# Interface mutations in a minibinder against a DUF305 domain-containing protein

The target is a DUF305 domain-containing protein from Pseudomonadota.

Target sequence: MNMGAMKMAAPAPAPGTDPAALAAERPFLDGNDAAMSTMMAGMAVAPTGDVDKDFVDMMVPHHQGAIDMAKLELRYGTNQKLKYLAQEIIVTQQQEIAAMRLAVGEKLPPSTPSPTGTAD

Starting binder sequence: NREKQISLALSARRIVKESVANVLEYMDGELTKKQVLSKLKKHHKTLKKFEKEFPGNKFVAESIATVEGLIKDVKQ

Modelled complex:
Amino acid sequence: MNMGAMKMAAPAPAPGTDPAALAAERPFLDGNDAAMSTMMAGMAVAPTGDVDKDFVDMMVPHHQGAIDMAKLELRYGTNQKLKYLAQEIIVTQQQEIAAMRLAVGEKLPPSTPSPTGTAD
Amino acid sequence: NREKQISLALSARRIVKESVANVLEYMDGELTKKQVLSKLKKHHKTLKKFEKEFPGNKFVAESIATVEGLIKDVKQ
């Protein structure tokens, strides 16, 4: 199976979709495509014969992809319920990554500081 | 100890999920402003207890920041 061929063609917009709305959506769509590509590349891991280790090695980049997509919702979305769910995804999937790494005997990576944006 | 760090991460994760669910209930009119703030402050207190037990744990710090942000949003 050729993992490098997983780049998918963009689906056509639904009939009657406003072209101006599509143009405004472009940065979200581009970011989502980038997150998907990074996730798929990271999940193409060489098997080790250890199911638990291989699970974690695949699930970490999968979770990072979800985190990256949730950050796009925070930046570009307008639905406040979805923005709260996106914030939940970011924080809780980072905690799941930490738990999975520890469970297979790995060390936690250094934390990446959250962008605060409010410091003077 | 590795097992306590796993348990902590999962407990903090559950509290964040509960806190977001409480805010969604408030937005849907199922909780009053006073009720949701009471729930979020209890969650915040539990996370501050984790912070005392595990000082410098960055995942606990991120959970606290999230709940504090939710409290601020509800109060405005």
């Amino acid at each position: 199976m050729n993992m490098g061929a997983m780049k998918m063609a963009a689906p056509a917009p639904a009939p009657g979709t406003d072209p101006a709305a599509l143009a405004a959506e472009r940065p979200f769509l581009d970011g989502n495509d980038a997150a998907m590509s990074t996730m798929m590349a990271g999940m193409a891991v060489a098997p080790t014969g250890d199911v638990d280790k291989d699970f974690v090695d695949m699930m970490v980049p999968h979770h990072q992809g979800a985190i990256d997509m949730a950050k796009l919702e925070l930046r570009y979305g307008t639905n406040q319920k979805l923005k709260y769910l996106a914030q939940e995804i970011i924080v809780t999937q980072q905690q799941e990554i930490a738990a999975m790494r520890l469970a297979v005997g790995e060390k936690l990576p250094p934390s990446t500081p959250s962008p605060t944006g409010t410091a003077d | 100890n590795r097992e306590k760090q796993i348990s902590l991460a999962l407990s903090a994760r559950r509290i964040v999920k509960e806190s977001v669910a409480n805010v969604l209930e408030y937005m849907d009119g199922e909780l009053t402003k006073k009720q949701v703030l009471s729930k979020l402050k209890k969650h915040h207190k539990t996370l501050k207890k984790f912070e005392k037990e595990f000082p410098g744990n960055k995942f606990v710090a991120e959970s606290i920041a999230t709940v504090e942000g939710l409290i601020k949003d509800v109060k405005q």

All structures here are computed models, and the binding outcomes drawn from them are predictions, not measurements.

## Polar positions on the binder's helices

The first design carries S63→F in binder helix 3, where the serine hydrogen-bonds to target Q95. It would seem that the mutation leaves predicted affinity much lower. The phenylalanine lies against target V91 and Q95 but cannot make the hydrogen bond. Binder A9 gains contact with Q95, while binder R2 loses its hydrogen bonds to the target backbone. The bulky ring probably shifts how the binder sits, and the starting design remains the current lead.

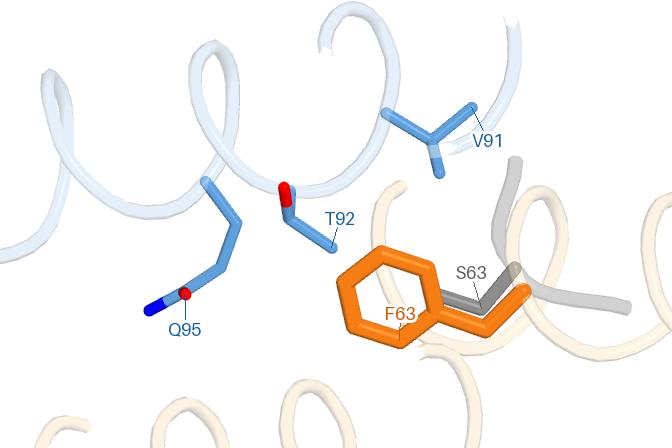
S63→F near target V91, T92 and Q95, with the old side chain in gray, the new one in orange and target residues in blue. Dashes in these pictures mark polar contacts in a single prediction; a bond that most other predictions lack is treated as absent in the text.

D28→W replaces an aspartate in binder helix 1 that forms a salt bridge with target K81. Should the binder carry this mutation, its affinity is predicted to fall sharply. The tryptophan still touches K81, but contact with a neutral ring appears to be a poor substitute for a charge pair.

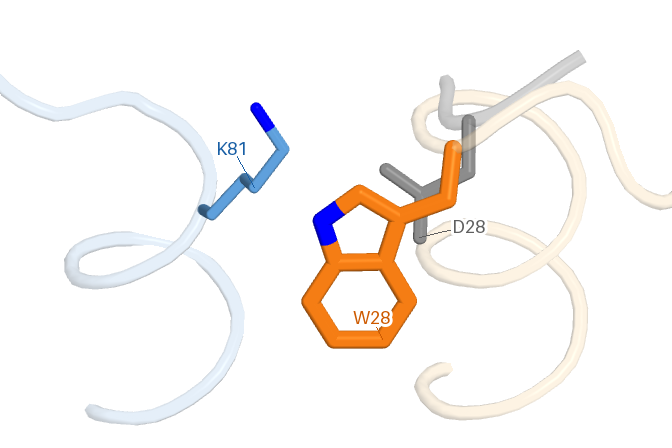
D28→W beside target K81.

D73→K alters a helix 3 aspartate that rests against target Y84 and hydrogen-bonds to it. The mutation rates as a predicted loss for binding. Lysine keeps the contact but not the hydrogen bond, which suggests that the tyrosine hydroxyl is better served by an acceptor such as a carboxylate.

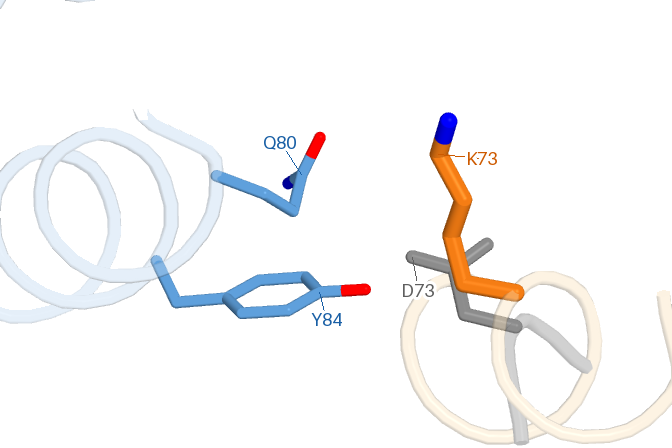
D73→K with target Q80 and Y84.

E62→Q changes a helix 3 glutamate that has no consistent contact with the target. For this binder, the mutation is predicted to be roughly neutral. The glutamine hydrogen-bonds to target Q94, and binder V16 gains contact with target E88. The new bond may do little more than replace bonds to water, and the mutation is not kept.

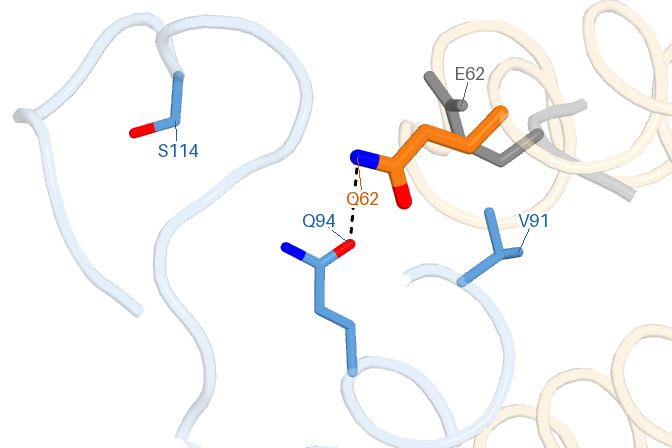
E62→Q with target V91, Q94 and S114.

## The two ends of the interface

R2→E reverses a charge at the start of binder helix 1. The arginine lies against target L102 and G105 and hydrogen-bonds to the backbone of L102 and E106, where the target helix gives way to a loop. Predicted affinity comes out lower. The glutamate only grazes L102. Backbone carbonyls at the end of a helix favor positively charged hydrogen-bond donors, a role that glutamate cannot fill.

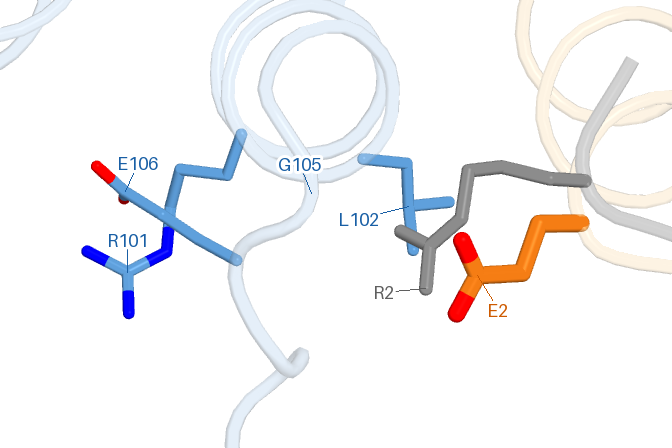
R2→E with target R101, L102, G105 and E106.

At the other end of binder helix 1, L24→R replaces a leucine that sits against target K81 and L85. With this mutation, affinity is expected to drop steeply. The model cannot place the variant on the target reliably, so its contacts are unknown. One plausible cause is that arginine brings a positive charge next to K81 while removing a hydrophobic partner for L85.

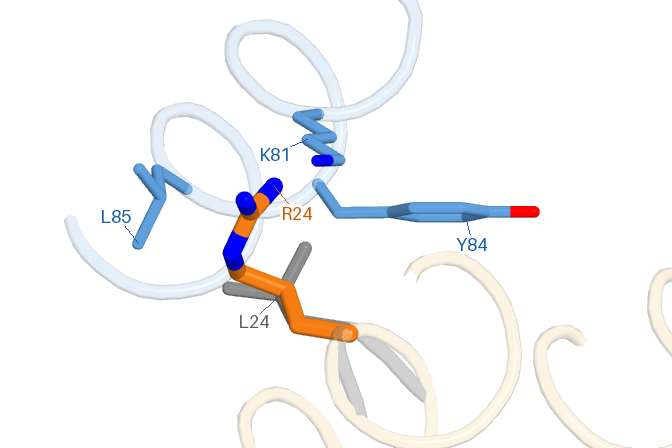
L24→R laid onto the earlier design's pose, with target K81, Y84 and L85.

D73→Y returns to the binder aspartate that touches and hydrogen-bonds to target Y84. This design counts as a large predicted loss. The new tyrosine contacts Y84 but, like lysine, makes no hydrogen bond to it. The missing bond could explain why both variants fall behind, although the contacts do not show why tyrosine costs more.

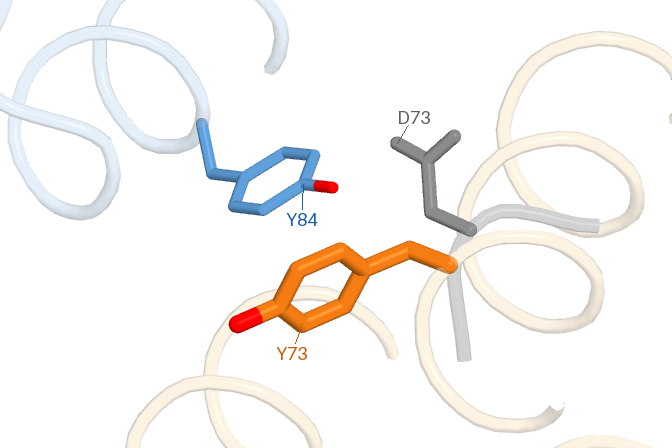
D73→Y beside target Y84.

R2→H again replaces the binder arginine that reaches target L102, G105 and E106. In the model, the mutation hinders binding. Histidine retains contact with L102 but loses G105 and the backbone hydrogen bonds. Since a mostly neutral residue does poorly here as well as an acidic one, the likely cause is the loss of arginine's long, positively charged donor.

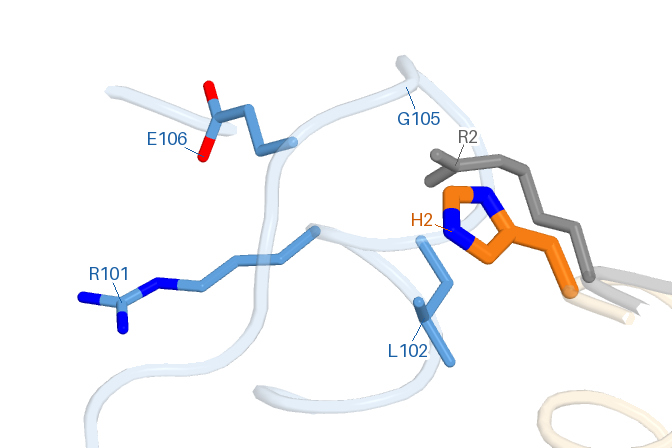
R2→H with target R101, L102, G105 and E106.

## Along the target helix from Y84 to A103

K17→L changes a lysine in the middle of binder helix 1 that lies against target E88 and T92 and forms a salt bridge with E88. The mutation appears to leave computed affinity far lower. Leucine touches the same residues, but the salt bridge is gone. Covering the E88 carboxylate with a nonpolar group, without a compensating charge, is probably costly.

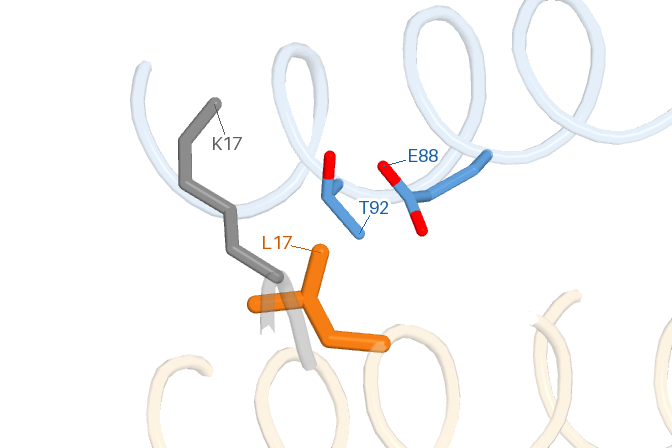
K17→L with target E88 and T92.

L70→Y enlarges a leucine in binder helix 3 that rests against target Y84. If the binder carries this mutation, its predicted affinity falls substantially. The tyrosine also rests against Y84 and finds no new partner. The contacts alone do not explain the loss, though the larger, rigid ring may fit poorly in this space.

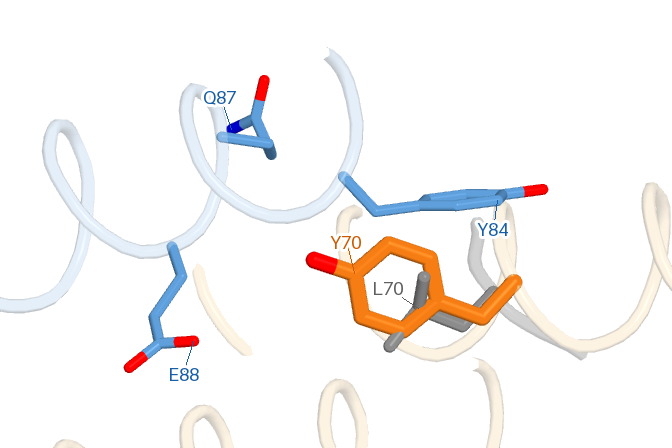
L70→Y with target Y84, Q87 and E88.

I6→D replaces a helix 1 isoleucine that covers target L102 and A103. The result is a major predicted setback for binding. The aspartate makes only marginal contact with L102, and nearby binder R2 loses its contacts with L102 and G105, including the hydrogen bond to the L102 backbone. A short, charged side chain suits this hydrophobic patch poorly and seems to loosen the whole end of the helix.

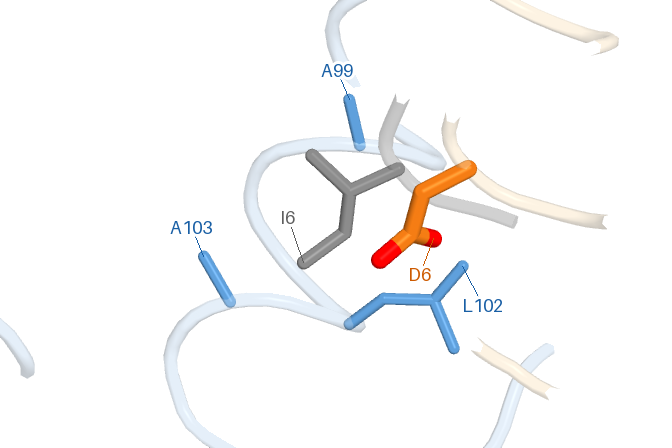
I6→D with target A99, L102 and A103.

R13→Q alters a helix 1 arginine that lies along target T92, Q95 and E96, with a backbone hydrogen bond involving Q95 and a salt bridge to E96. For this binder, the mutation is predicted to weaken binding. Glutamine keeps the same partners, but the salt bridge becomes an ordinary hydrogen bond. Binder K17 also loses its salt bridge to target E88, and binder L10 its contact with target A99. Positive charge therefore seems to matter along this acidic stretch. The starting design is still the current lead.

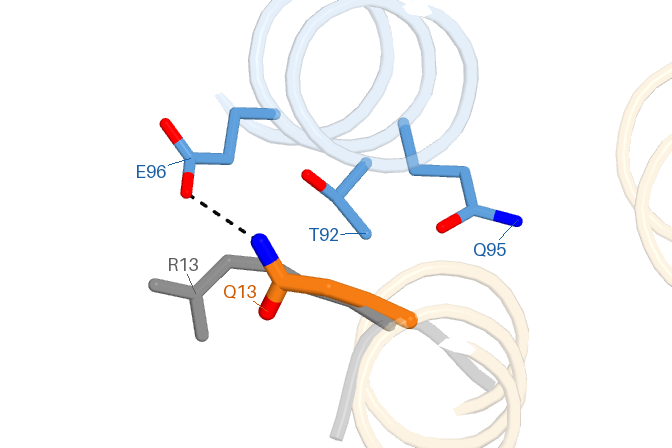
R13→Q with target T92, Q95 and E96.

## Around target Q95 and Y84

A12→L enlarges an alanine in binder helix 1 that only brushes target Q95. It would seem that the mutation leaves predicted affinity higher. The leucine is no more engaged with Q95, while binder A9 gains contact with that residue and binder L10 loses contact with target A99. These changes do not clearly explain the gain, which may come from a small adjustment in how the helix sits. The design becomes the current lead.

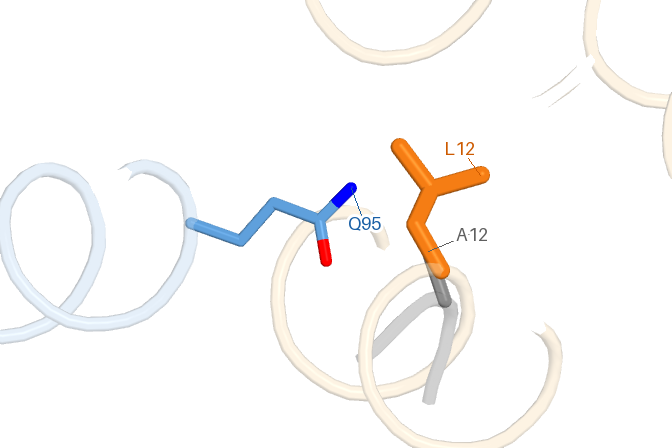
A12→L near target Q95.

A9→L is made on the A12→L design, in which binder A9 touches target Q95. With this mutation added, affinity is predicted to rise. The leucine keeps the Q95 contact and extends to target A98 and A99. Their small methyl side chains leave an open, nonpolar surface that leucine probably covers better than alanine can. The design with both leucines becomes the current lead.

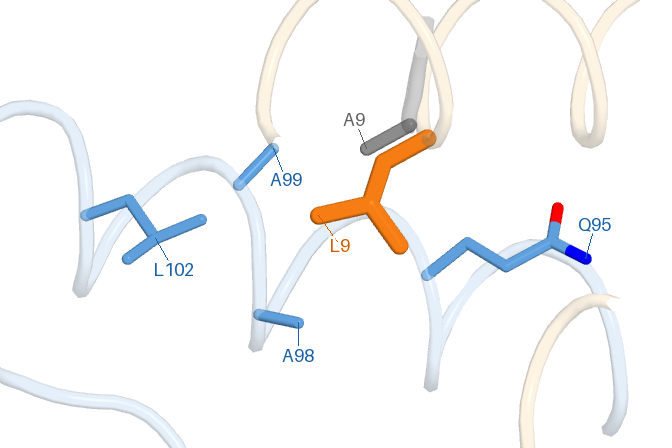
A9→L with target Q95, A98, A99 and L102.

L70→N puts a polar residue in place of the binder leucine that rests against target Y84. The mutation rates as about neutral for predicted binding. Asparagine makes only faint contact with Y84, and binder L24 also loses touch with that ring. Taken with the earlier L70→Y design, this suggests that the leucine contact contributes little and that the position tolerates a smaller residue better than a larger one. The mutation is not kept.

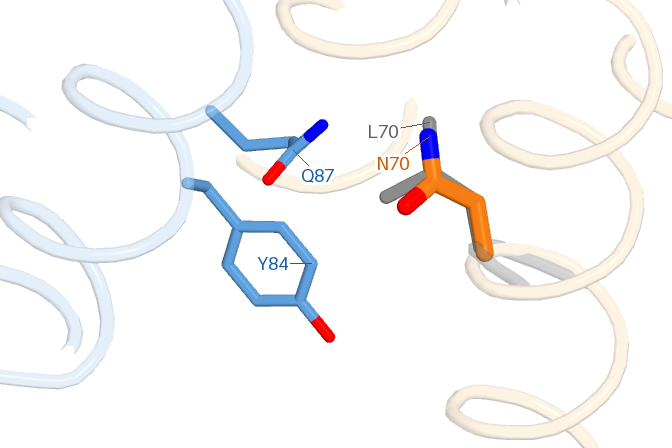
L70→N with target Y84 and Q87.

S63→D replaces the binder serine that hydrogen-bonds to target Q95. In the model, the mutation leaves binding essentially unchanged. Aspartate preserves the hydrogen bond, and binder V16 gains contact with target E88. Given the result with phenylalanine, the position seems to need a small polar residue that can bond to Q95, whether neutral or acidic. The current lead keeps its serine.

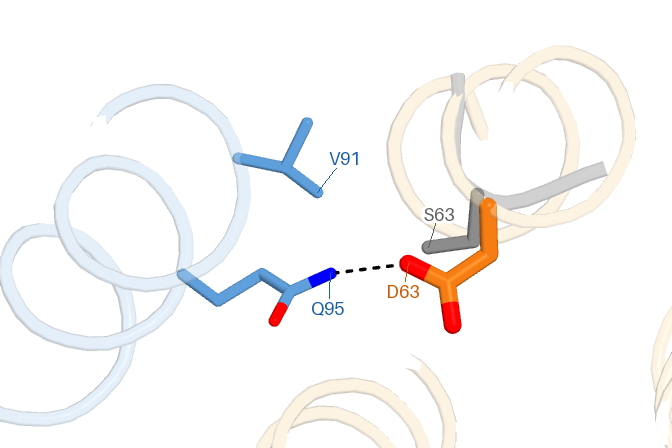
S63→D with target V91 and Q95.

## The resulting complex

The best design overall carries A12→L and A9→L. It is predicted to bind far better than the starting design, and its interface is modeled with confidence.

Final binder sequence: NREKQISLLLSLRRIVKESVANVLEYMDGELTKKQVLSKLKKHHKTLKKFEKEFPGNKFVAESIATVEGLIKDVKQ

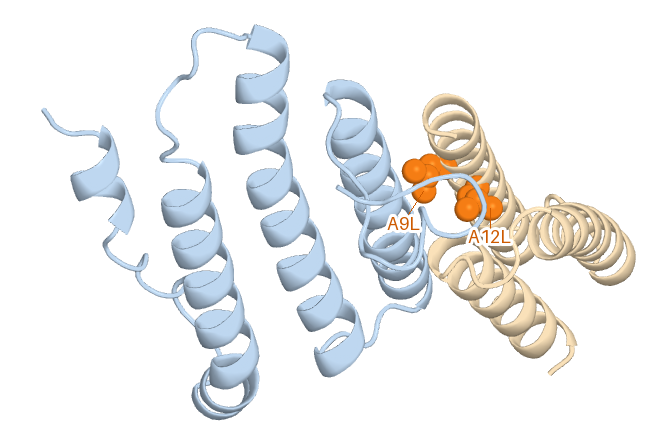
The whole final complex, with the target in pale blue, the binder in pale orange and the side chains that differ from the start as orange spheres.

## What the target wants from a binder

The predictions favor a binder that follows the target helix from Q80 to A103 and pairs its charges. Binder helix 1 carries most of the interface, with D28 opposite target K81, K17 opposite target E88 and R13 opposite target E96. Arginine is preferred at binder position 2, where it hydrogen-bonds to the target backbone at L102 and E106.

Among these polar anchors, the predictions favor aliphatic side chains: binder I6 against target L102 and A103, binder L9 over target Q95, A98 and A99, and binder L24 against target K81 and L85. Leucine is also favored at binder position 12, although it makes little direct contact. Binder V16, V20, V23 and M27 line the interface as well, but are untested.

On binder helix 3, the predictions favor a small hydrogen-bonding residue, serine or aspartate, at position 63 for target Q95, and aspartate at position 73 for target Y84. Position 70 accepts leucine or asparagine, and position 62 glutamate or glutamine.

The predictions argue against removing a salt bridge, placing a charge at hydrophobic binder positions 6 or 24, or introducing large aromatic rings at binder positions 28, 63, 70 or 73. Added bulk is favored at binder positions 9 and 12, where leucine replaces alanine and no polar interaction is given up.